Client: The target is a glyoxalase/extradiol ring-cleavage dioxygenase, and the site sets a small hydrophobic patch on a helix among acidic side chains and asparagine-rich loops. How does a nanobody cover the greasy part while satisfying the polar groups around it?

The target sequence: MRPFHLALPCANLQETRAFYTNVLGCKVGREDETWVDLDLFGHQLVFHYCGGAVLEQYFNPVDKHQVPMPHFGVILKPQQFDELAARLRGNVNFVIEPCRRFKGTPGEQDTMFFHDNNGYALEFKAFEDDRFIFEPFVD

The starting nanobody: QLQLVESGGGLVQAGGSMRLSCAASRNIRTVRVGWHRQAPGKQRELVAKIFLGLTDYADSVKGRFTISRDNTKNTVYLQMNSLKVEDTAVYYCAAYIAATKEPYWGQGTQVTVSS

Folding the sequences together gives this model.
């Protein structure tokens, strides 16, 4: 599987670099005066300073939750998820606290949502069984 | 809901020092926090800001003021040294939550520098 690539604008390159390295534990790849590459669990995430512009955020009012849109992140192995969740507790304000869903079914998974320093929403997930990343749940 | 409470203001003689505190009602470790001030008849201006150890200062206070944070107390400090009469103002703490358009403001604390 080849790495995914995502590029996003940011309002402050130095603060964005600090958030992803200090809070999320990402390693910096290449960088320049106006952009930085981050190793997001093996995927290439790039931020560009674009005069303070950032993407607008919408909230999808589904059921009892306001799900931020767009959001991005990585489906992690369960141990990676737990390590990241432990790193984030007490350090970010979660939109959705790390929690286990669909316990006892093929779709059993962990999820968490939080915002980065730009207001972009990140979701990290982990499946108990990776076959069910794309397979239908119990239906 | 985030609440901010400033304290530590008062009267001080020119050349003196004073430390302001901004206590937050919840975790602010990954929240940008700034100190602003408003002198009588003037616009509110940014004095200093801090985010994850990164600091920035208005030119008028560089070398005299230091912003810092104690994460165990959810508190941001402004150490003000070599105070001048023109530093007289109401000082406000602001927290910038990326998911909202407007910052959260404290009520402010008065700093008066006498000659």
């Amino acid at each position: 599987m080849r790495p995914f690539h995502l590029a996003l604008p940011c309002a402050n390159l130095q603060e964005t670099r600090a958030f992803y390295t200090n809070v999320l534990g990402c390693k910096v790849g290449r960088e320049d005066e106006t952009w930085v590459d981050l190793d997001l669990f093996g995927h290439q995430l790039v931020f560009h300073y674009c005069g303070g512009a950032v993407l607008e955020q919408y909230f999808n009012p589904v059921d009892k939750h306001q799900v931020p849109m767009p959001h991005f992140g990585v489906i992690l192995k369960p141990q990676q998820f737990d390590e990241l969740a432990a790193r984030l507790r007490g350090n970010v304000n979660f939109v959705i606290e790390p929690c286990r869903r669909f316990k006892g079914t093929p779709g059993e998974q962990d999820t968490m949502f939080f915002h980065d320093n730009n207001g972009y929403a990140l979701e990290f997930k982990a499946f108990e069984d990776d076959r069910f990343i794309f397979e239908p749940f119990v239906d | 809901q985030l609440q901010l409470v400033e304290s530590g203001g008062g009267l001080v003689q020119a050349g003196g020092s004073m430390r302001l505190s901004c206590a937050a009602s919840r975790n602010i470790r990954t929240v940008r926090v700034g100190w602003h001030r408003q002198a009588p008849g003037k616009q509110r201006e940014l004095v200093a800001k801090i985010f994850l150890g990164l600091t920035d200062y208005a030119d008028s206070v560089k070398g005299r003021f230091t912003i810092s944070r104690d994460n165990t107390k959810n508190t941001v400090y402004l150490q003000m040294n070599s105070l001048k009469v023109e530093d007289t103002a109401v000082y406000y703490c602001a927290a910038y939550i990326a998911a909202t358009k407007e910052p959260y403001w404290g009520q402010g604390t008065q700093v008066t520098v006498s000659s």

Consultant: Every structure here is a computed model, and every binding outcome a prediction, not a measurement. Numbering runs sequentially along each chain, not by an antibody scheme.

At the start, the binder's T30, F51 and L52 share the patch formed by target A18, F19 and V23. On one side, binder R32 makes a salt bridge with target E15. On the other, CDR1 hydrogen-bonds to the target loop at G90 and N91.

Client: The first design makes R29N, R32Y and L54S in the binder. R29 hydrogen-bonds to and lies against target N91, R32 pairs with target E15, and L54 in CDR2 rests on target Q14 and E15. Is this a stronger binder than the starting sequence?

Consultant: No, it is predicted to be far weaker, and no reliable bound arrangement emerges. Giving up a charge pair and a leucine's packing together may be costly, but the three effects cannot be separated.

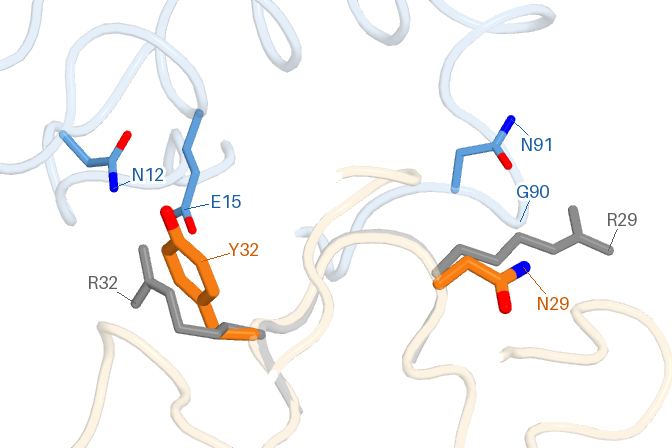
R32Y and R29N, laid onto the earlier pose near target N12, E15, G90 and N91, with old side chains gray, new ones orange and target residues blue. The close-ups each come from a single predicted structure, whose polar contacts are dashed; the description keeps to bonds found in a majority of the models.

Client: Next are N27R and K101R. N27 in CDR1 hydrogen-bonds to the backbone of target G90, while K101 in CDR3 has no lasting contact. Does this design retain, exceed or fall short of the parent sequence's binding?

Consultant: It falls short in the prediction. The model cannot place the binder with confidence, so there are no new contacts to explain the drop.

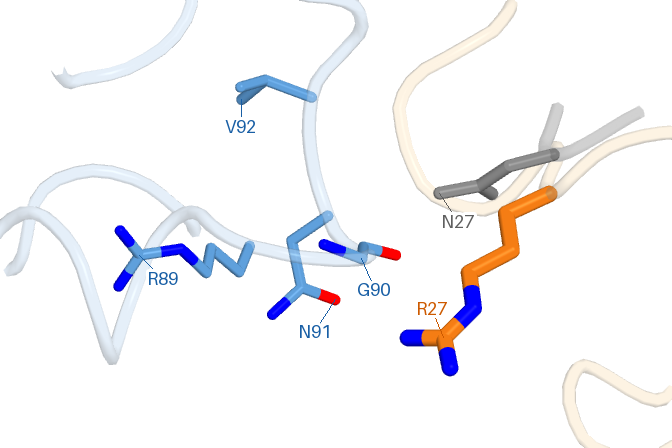
N27R beside target R89, G90, N91 and V92.

Client: Take N27E with A99V. N27 has that bond to target G90, and A99 in CDR3 only grazes target H115. Frankly, is this bad news for binding?

Consultant: Yes, predicted binding suffers badly, and the complex is poorly defined. Glutamate cannot donate a hydrogen bond as asparagine can, which might matter, but so might the bulkier valine.

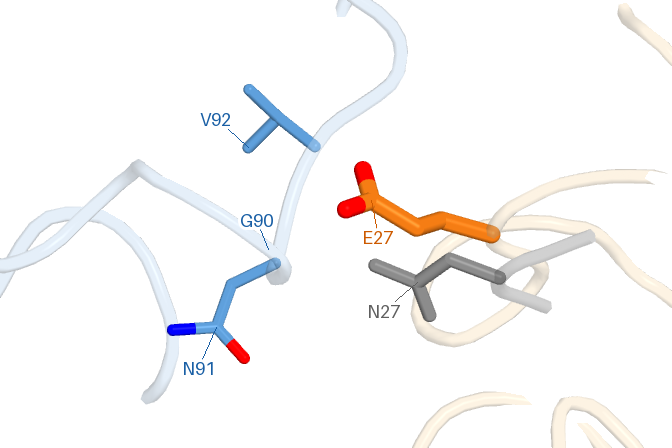
N27E beside target G90, N91 and V92.

Client: Now N27R and K101R come with V31I, at a CDR1 position that brushes target N93. Does that leave binding unchanged?

Consultant: No, computed binding goes far down from the parent sequence, again without a dependable pose. The drop is larger than with N27R and K101R alone, so V31I seems unhelpful in this particular combination.

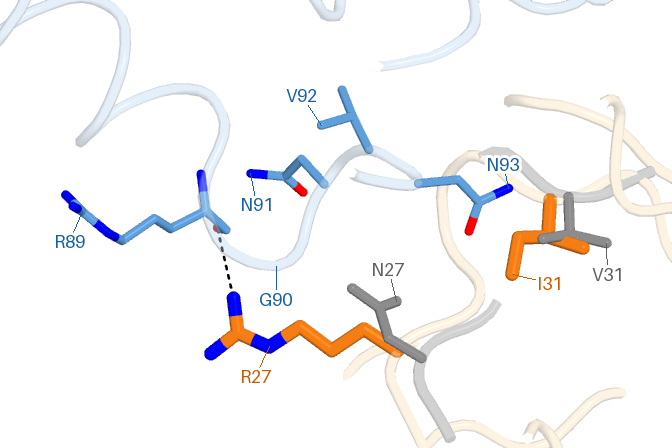
N27R and V31I along target R89, G90, N91, V92 and N93.

Client: R29Y and T30Y put two aromatic rings in CDR1. R29 engages target N91, while T30 sits against target F19 and V23 and hydrogen-bonds to the N91 backbone. How does this design fare?

Consultant: It is predicted to fare worse, and its position on the target is uncertain. Threonine offers a methyl to the patch and a hydroxyl to the loop in very little space. Tyrosine plausibly fits that junction poorly, though R29Y may contribute.

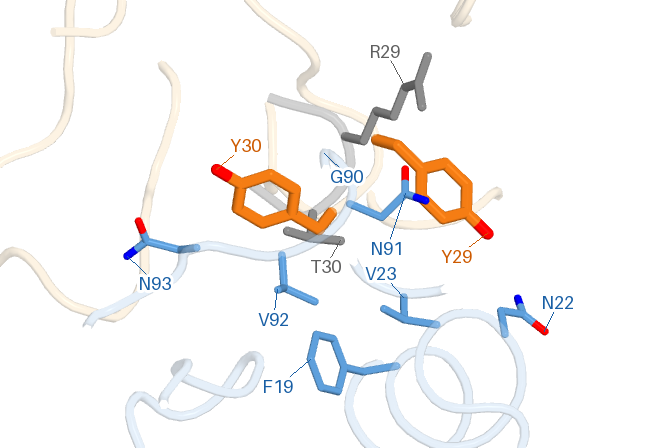
T30Y and R29Y with target F19, N22, V23 and the loop from G90 to N93.

Client: Another design pairs T30F with F51N. T30 links the target's helix and loop, and F51 in CDR2 lies against target E15, F19 and N117. Is it stronger than the parent sequence?

Consultant: No, it is expected to be much weaker, with no convincing docked structure. A likely reading is that it adds a ring where room is short and removes one where it covers the target.

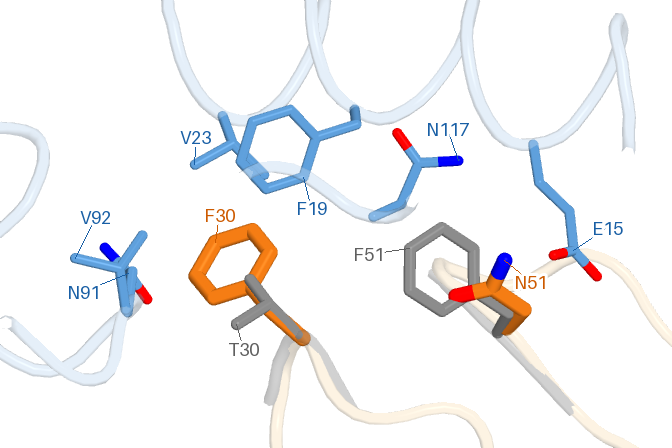
T30F and F51N, laid onto the earlier pose among target E15, F19, V23, N91, V92 and N117.

Client: Consider R29N, R32H and F51K, replacing the binder's partner for target N91, its salt bridge to target E15 and its ring on target F19. Is the parent sequence's binding retained, exceeded or missed?

Consultant: The prediction falls far short, and the binder finds no settled placement. Histidine is shorter than arginine and mostly neutral, and lysine brings charge to a hydrophobic surface. Either could hurt, as could shortening residue 29.

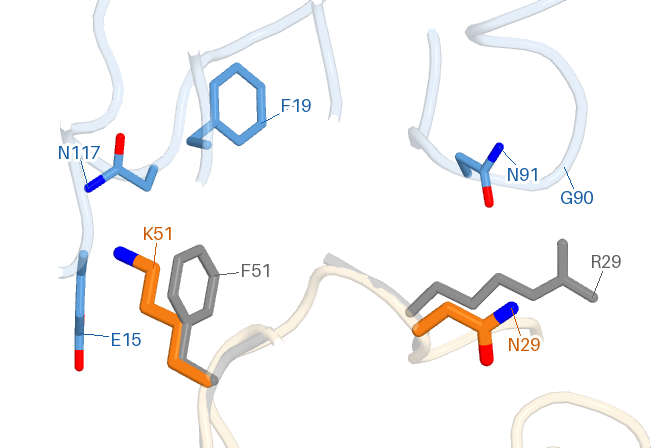
F51K and R29N, laid onto the earlier pose near target E15, F19, G90, N91 and N117.

Client: What of R26A with L54K? R26 in CDR1 only skims target N93, and L54 leans on target Q14 and E15. Bad news for binding?

Consultant: Yes, modelled binding suffers heavily. A lysine near target E15 looks attractive on paper, but no trustworthy pose supports such a pairing. That stretch of helix may prefer leucine's nonpolar shape, or binder R26 may matter more than its light contact suggests.

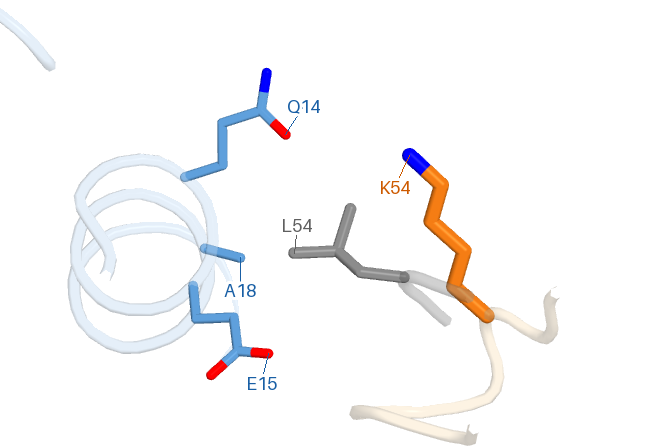
L54K beside target Q14, E15 and A18.

Client: Then come G53E in CDR2 and K101R in CDR3. Neither old residue holds a steady contact with the target. Is binding unchanged?

Consultant: No, predicted binding goes up, and this becomes the parent sequence. Binder E53 hydrogen-bonds to target N22 and R101 just reaches target E56, although binder L52 loses its packing against target F19. The gain may come from adding polar contacts at the rim while the central residues stay in place. Neither substitution is tested alone.

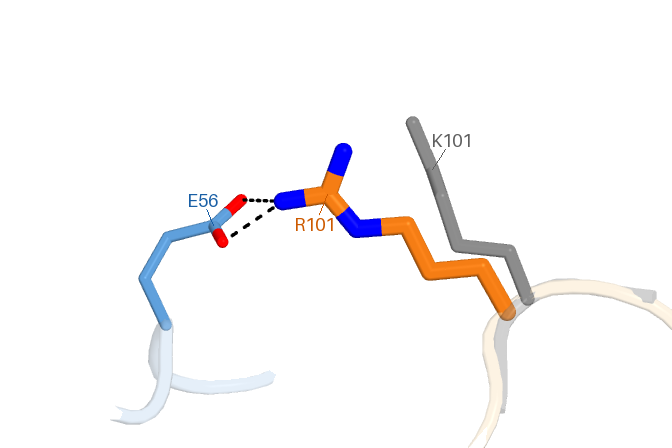
K101R near target E56.

Client: On that parent sequence, the next design makes V31I and P103T. V31 lightly touches target N93, and P103 in CDR3 has no regular partner on the target. How does it fare?

Consultant: It fares better in the prediction, and both substitutions carry forward. I31 still only brushes target N93 and T103 makes no steady contact, so their contacts do not explain the gain. An effect on loop shape is possible. V31I was also part of a much poorer design, so its surroundings seem to matter.

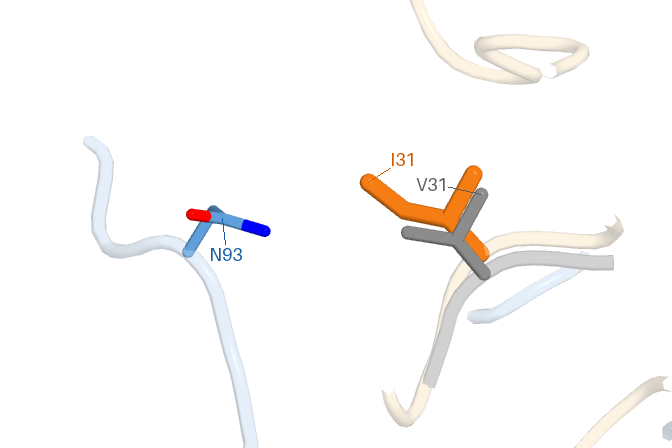
V31I beside target N93.

Client: Now T30I and R32Y. T30 touches target F19 and V23 and bonds to the N91 backbone, and R32 pairs with target E15. Is this a stronger binder than the new parent sequence?

Consultant: No, it is computed to be far weaker. I30 lies against target N91, V92 and N93, without threonine's hydrogen bond or its hold on the patch. Y32 packs against and hydrogen-bonds to target E15 and N117, but the salt bridge is gone.

Other contacts of this parent sequence vanish too: binder F51 against target F19, a backbone hydrogen bond from binder N27 to target N93, and the salt bridge that binder R101 by now makes with target E56. The new contacts seem to come at the price of the wider fit.

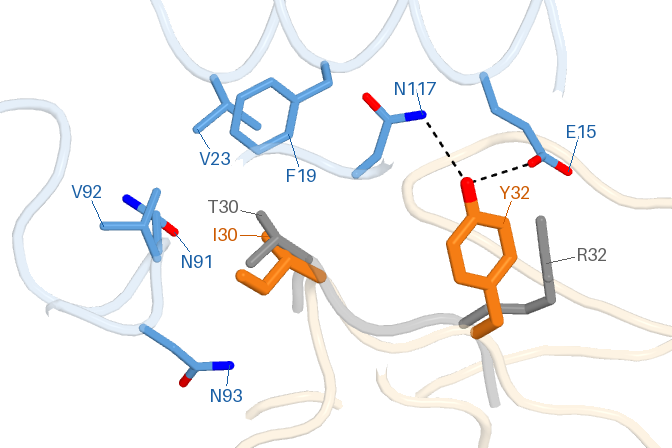
T30I and R32Y among target E15, F19, V23, N91, V92, N93 and N117.

Client: T30V and R101Y replace that same threonine and the arginine paired with target E56. Does the design retain, exceed or fall short of the parent sequence's binding?

Consultant: It is predicted to fall short. V30, nearly threonine's shape, keeps the packing against target F19 and V23 but has no hydroxyl for the N91 backbone. Y101 merely grazes target V54 and L55. Each substitution removes a polar interaction, and either loss could account for the decline.

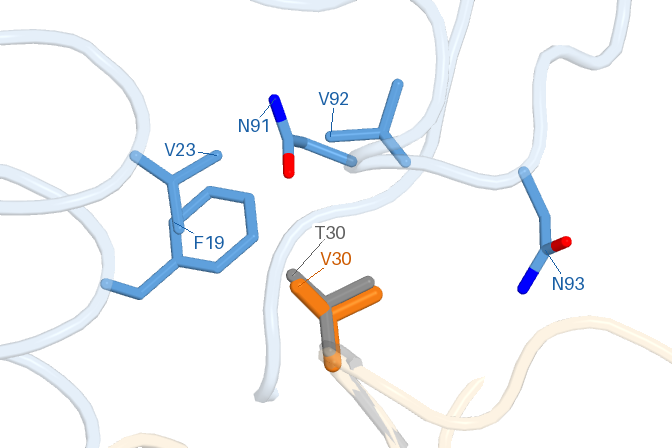
T30V with target F19, V23, N91, V92 and N93.

Client: Next are N27R, I28V and R29K in CDR1. N27 bonds to the backbone of target G90 and has a backbone hydrogen bond to target N93. I28 has no stable contact, and R29 bonds to and rests on target N91. Plainly, is this bad news?

Consultant: No, good news: predicted binding rises, and this becomes the parent sequence. R27 gives up the bond to target G90 but lies along G90 and N91 and keeps the backbone bond to N93. K29 preserves both interactions with target N91, and V28 has no steady contact. The added packing may help, but N27R also appears in two poorer designs, so it cannot take the credit alone.

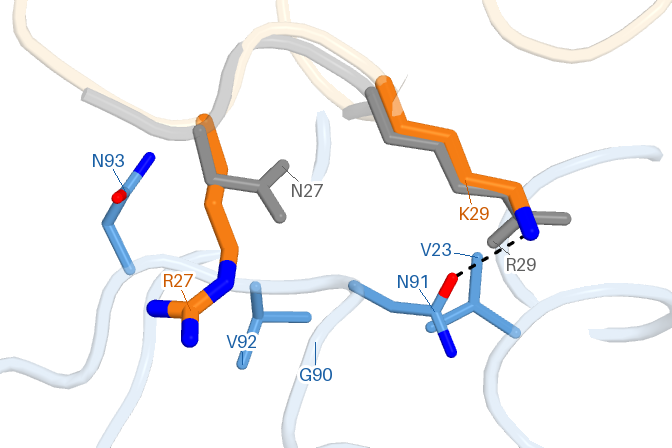
N27R and R29K with target V23, G90, N91, V92 and N93.

Client: In CDR3, T100I changes a residue with no persistent contact, and R101K changes the partner of target E56. Do they leave binding unchanged?

Consultant: Yes, it is about unchanged in the prediction, and the parent sequence stays. I100 makes no steady contact, and K101 only skims target V54. The salt bridge disappears at no clear cost, so it may be dispensable, unless T100I compensates.

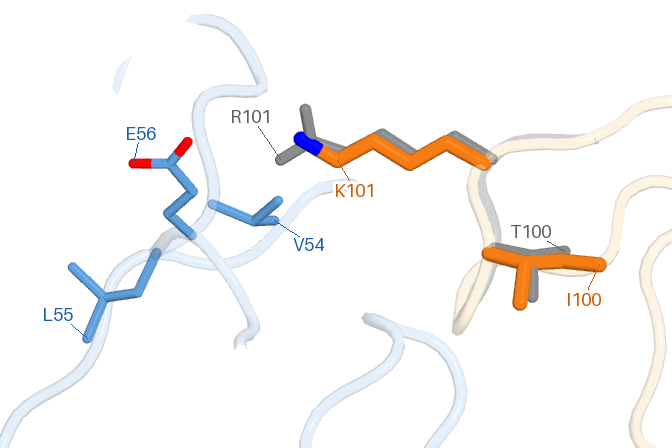
R101K and T100I near target V54, L55 and E56.

Client: Take T30F, F51T and R101I. T30 and F51 both rest on target F19 and its neighbours, and R101 pairs with target E56. Briefly, how does this compare with the parent sequence?

Consultant: It is predicted to fare far worse, with no well-defined complex. As in the earlier design that changes binder T30 and F51 together, disrupted packing around target F19 is the likely cause, though the lost charge may add to it.

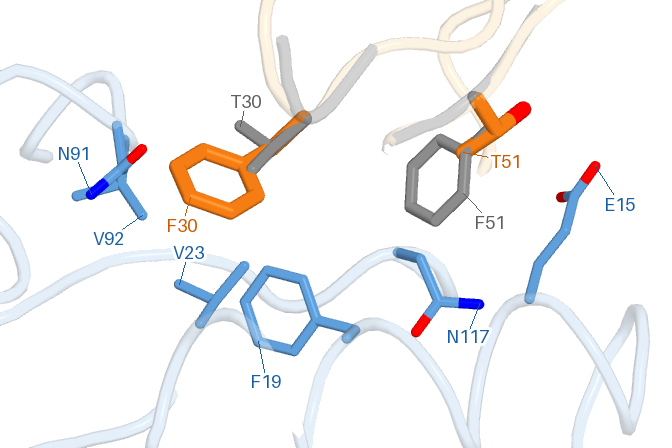
T30F and F51T, laid onto the earlier pose among target E15, F19, V23, N91, V92 and N117.

Client: Which design comes out best overall?

Consultant: The one carrying N27R, I28V, R29K, V31I, G53E, K101R and P103T. It is predicted to bind far better than the start, and its interface is modelled with confidence.

Its sequence: QLQLVESGGGLVQAGGSMRLSCAASRRVKTIRVGWHRQAPGKQRELVAKIFLELTDYADSVKGRFTISRDNTKNTVYLQMNSLKVEDTAVYYCAAYIAATRETYWGQGTQVTVSS

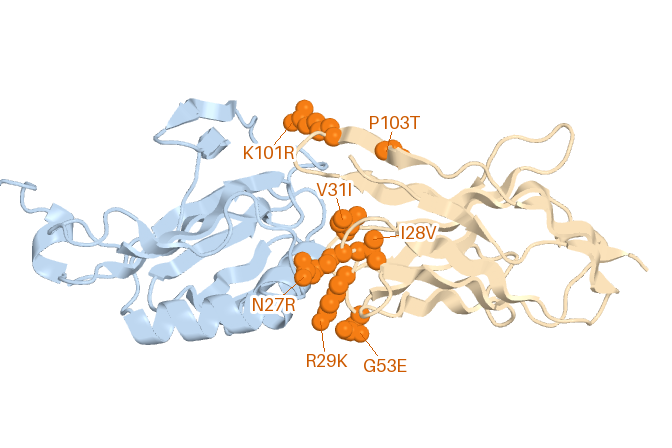
The whole final complex, with the target pale blue, the binder pale orange and side chains that differ from the start as orange spheres.

Client: So what does this target want from a binder?

Consultant: The predictions favor keeping the centre intact. Binder position 30 suits threonine, which both packs against target F19 and V23 and bonds to the N91 backbone. Position 32 suits arginine, opposite target E15. An aromatic F51 and the leucines at 52 and 54 cover the target helix at Q14, E15, A18, F19 and V23, although L52 is never varied.

The rim is more flexible. Long, basic side chains at binder 26, 27 and 29 lie along target G90, N91 and N93, with either arginine or lysine serving at 29. The small A98 and A99 rest on target N118 and H115. Binder R101 pairs with target E56, though a design with lysine there does about as well. Binder E53 arrives with a gain, but its bond to target N22 is not among the final contacts.

The predictions disfavor designs that enlarge residue 30 or remove its hydroxyl, take the charge from 32, or put polar or charged residues at 51 or 54. Since those substitutions always come with others, each warning is an inference. Every predicted gain leaves these four positions alone and adjusts the residues around them.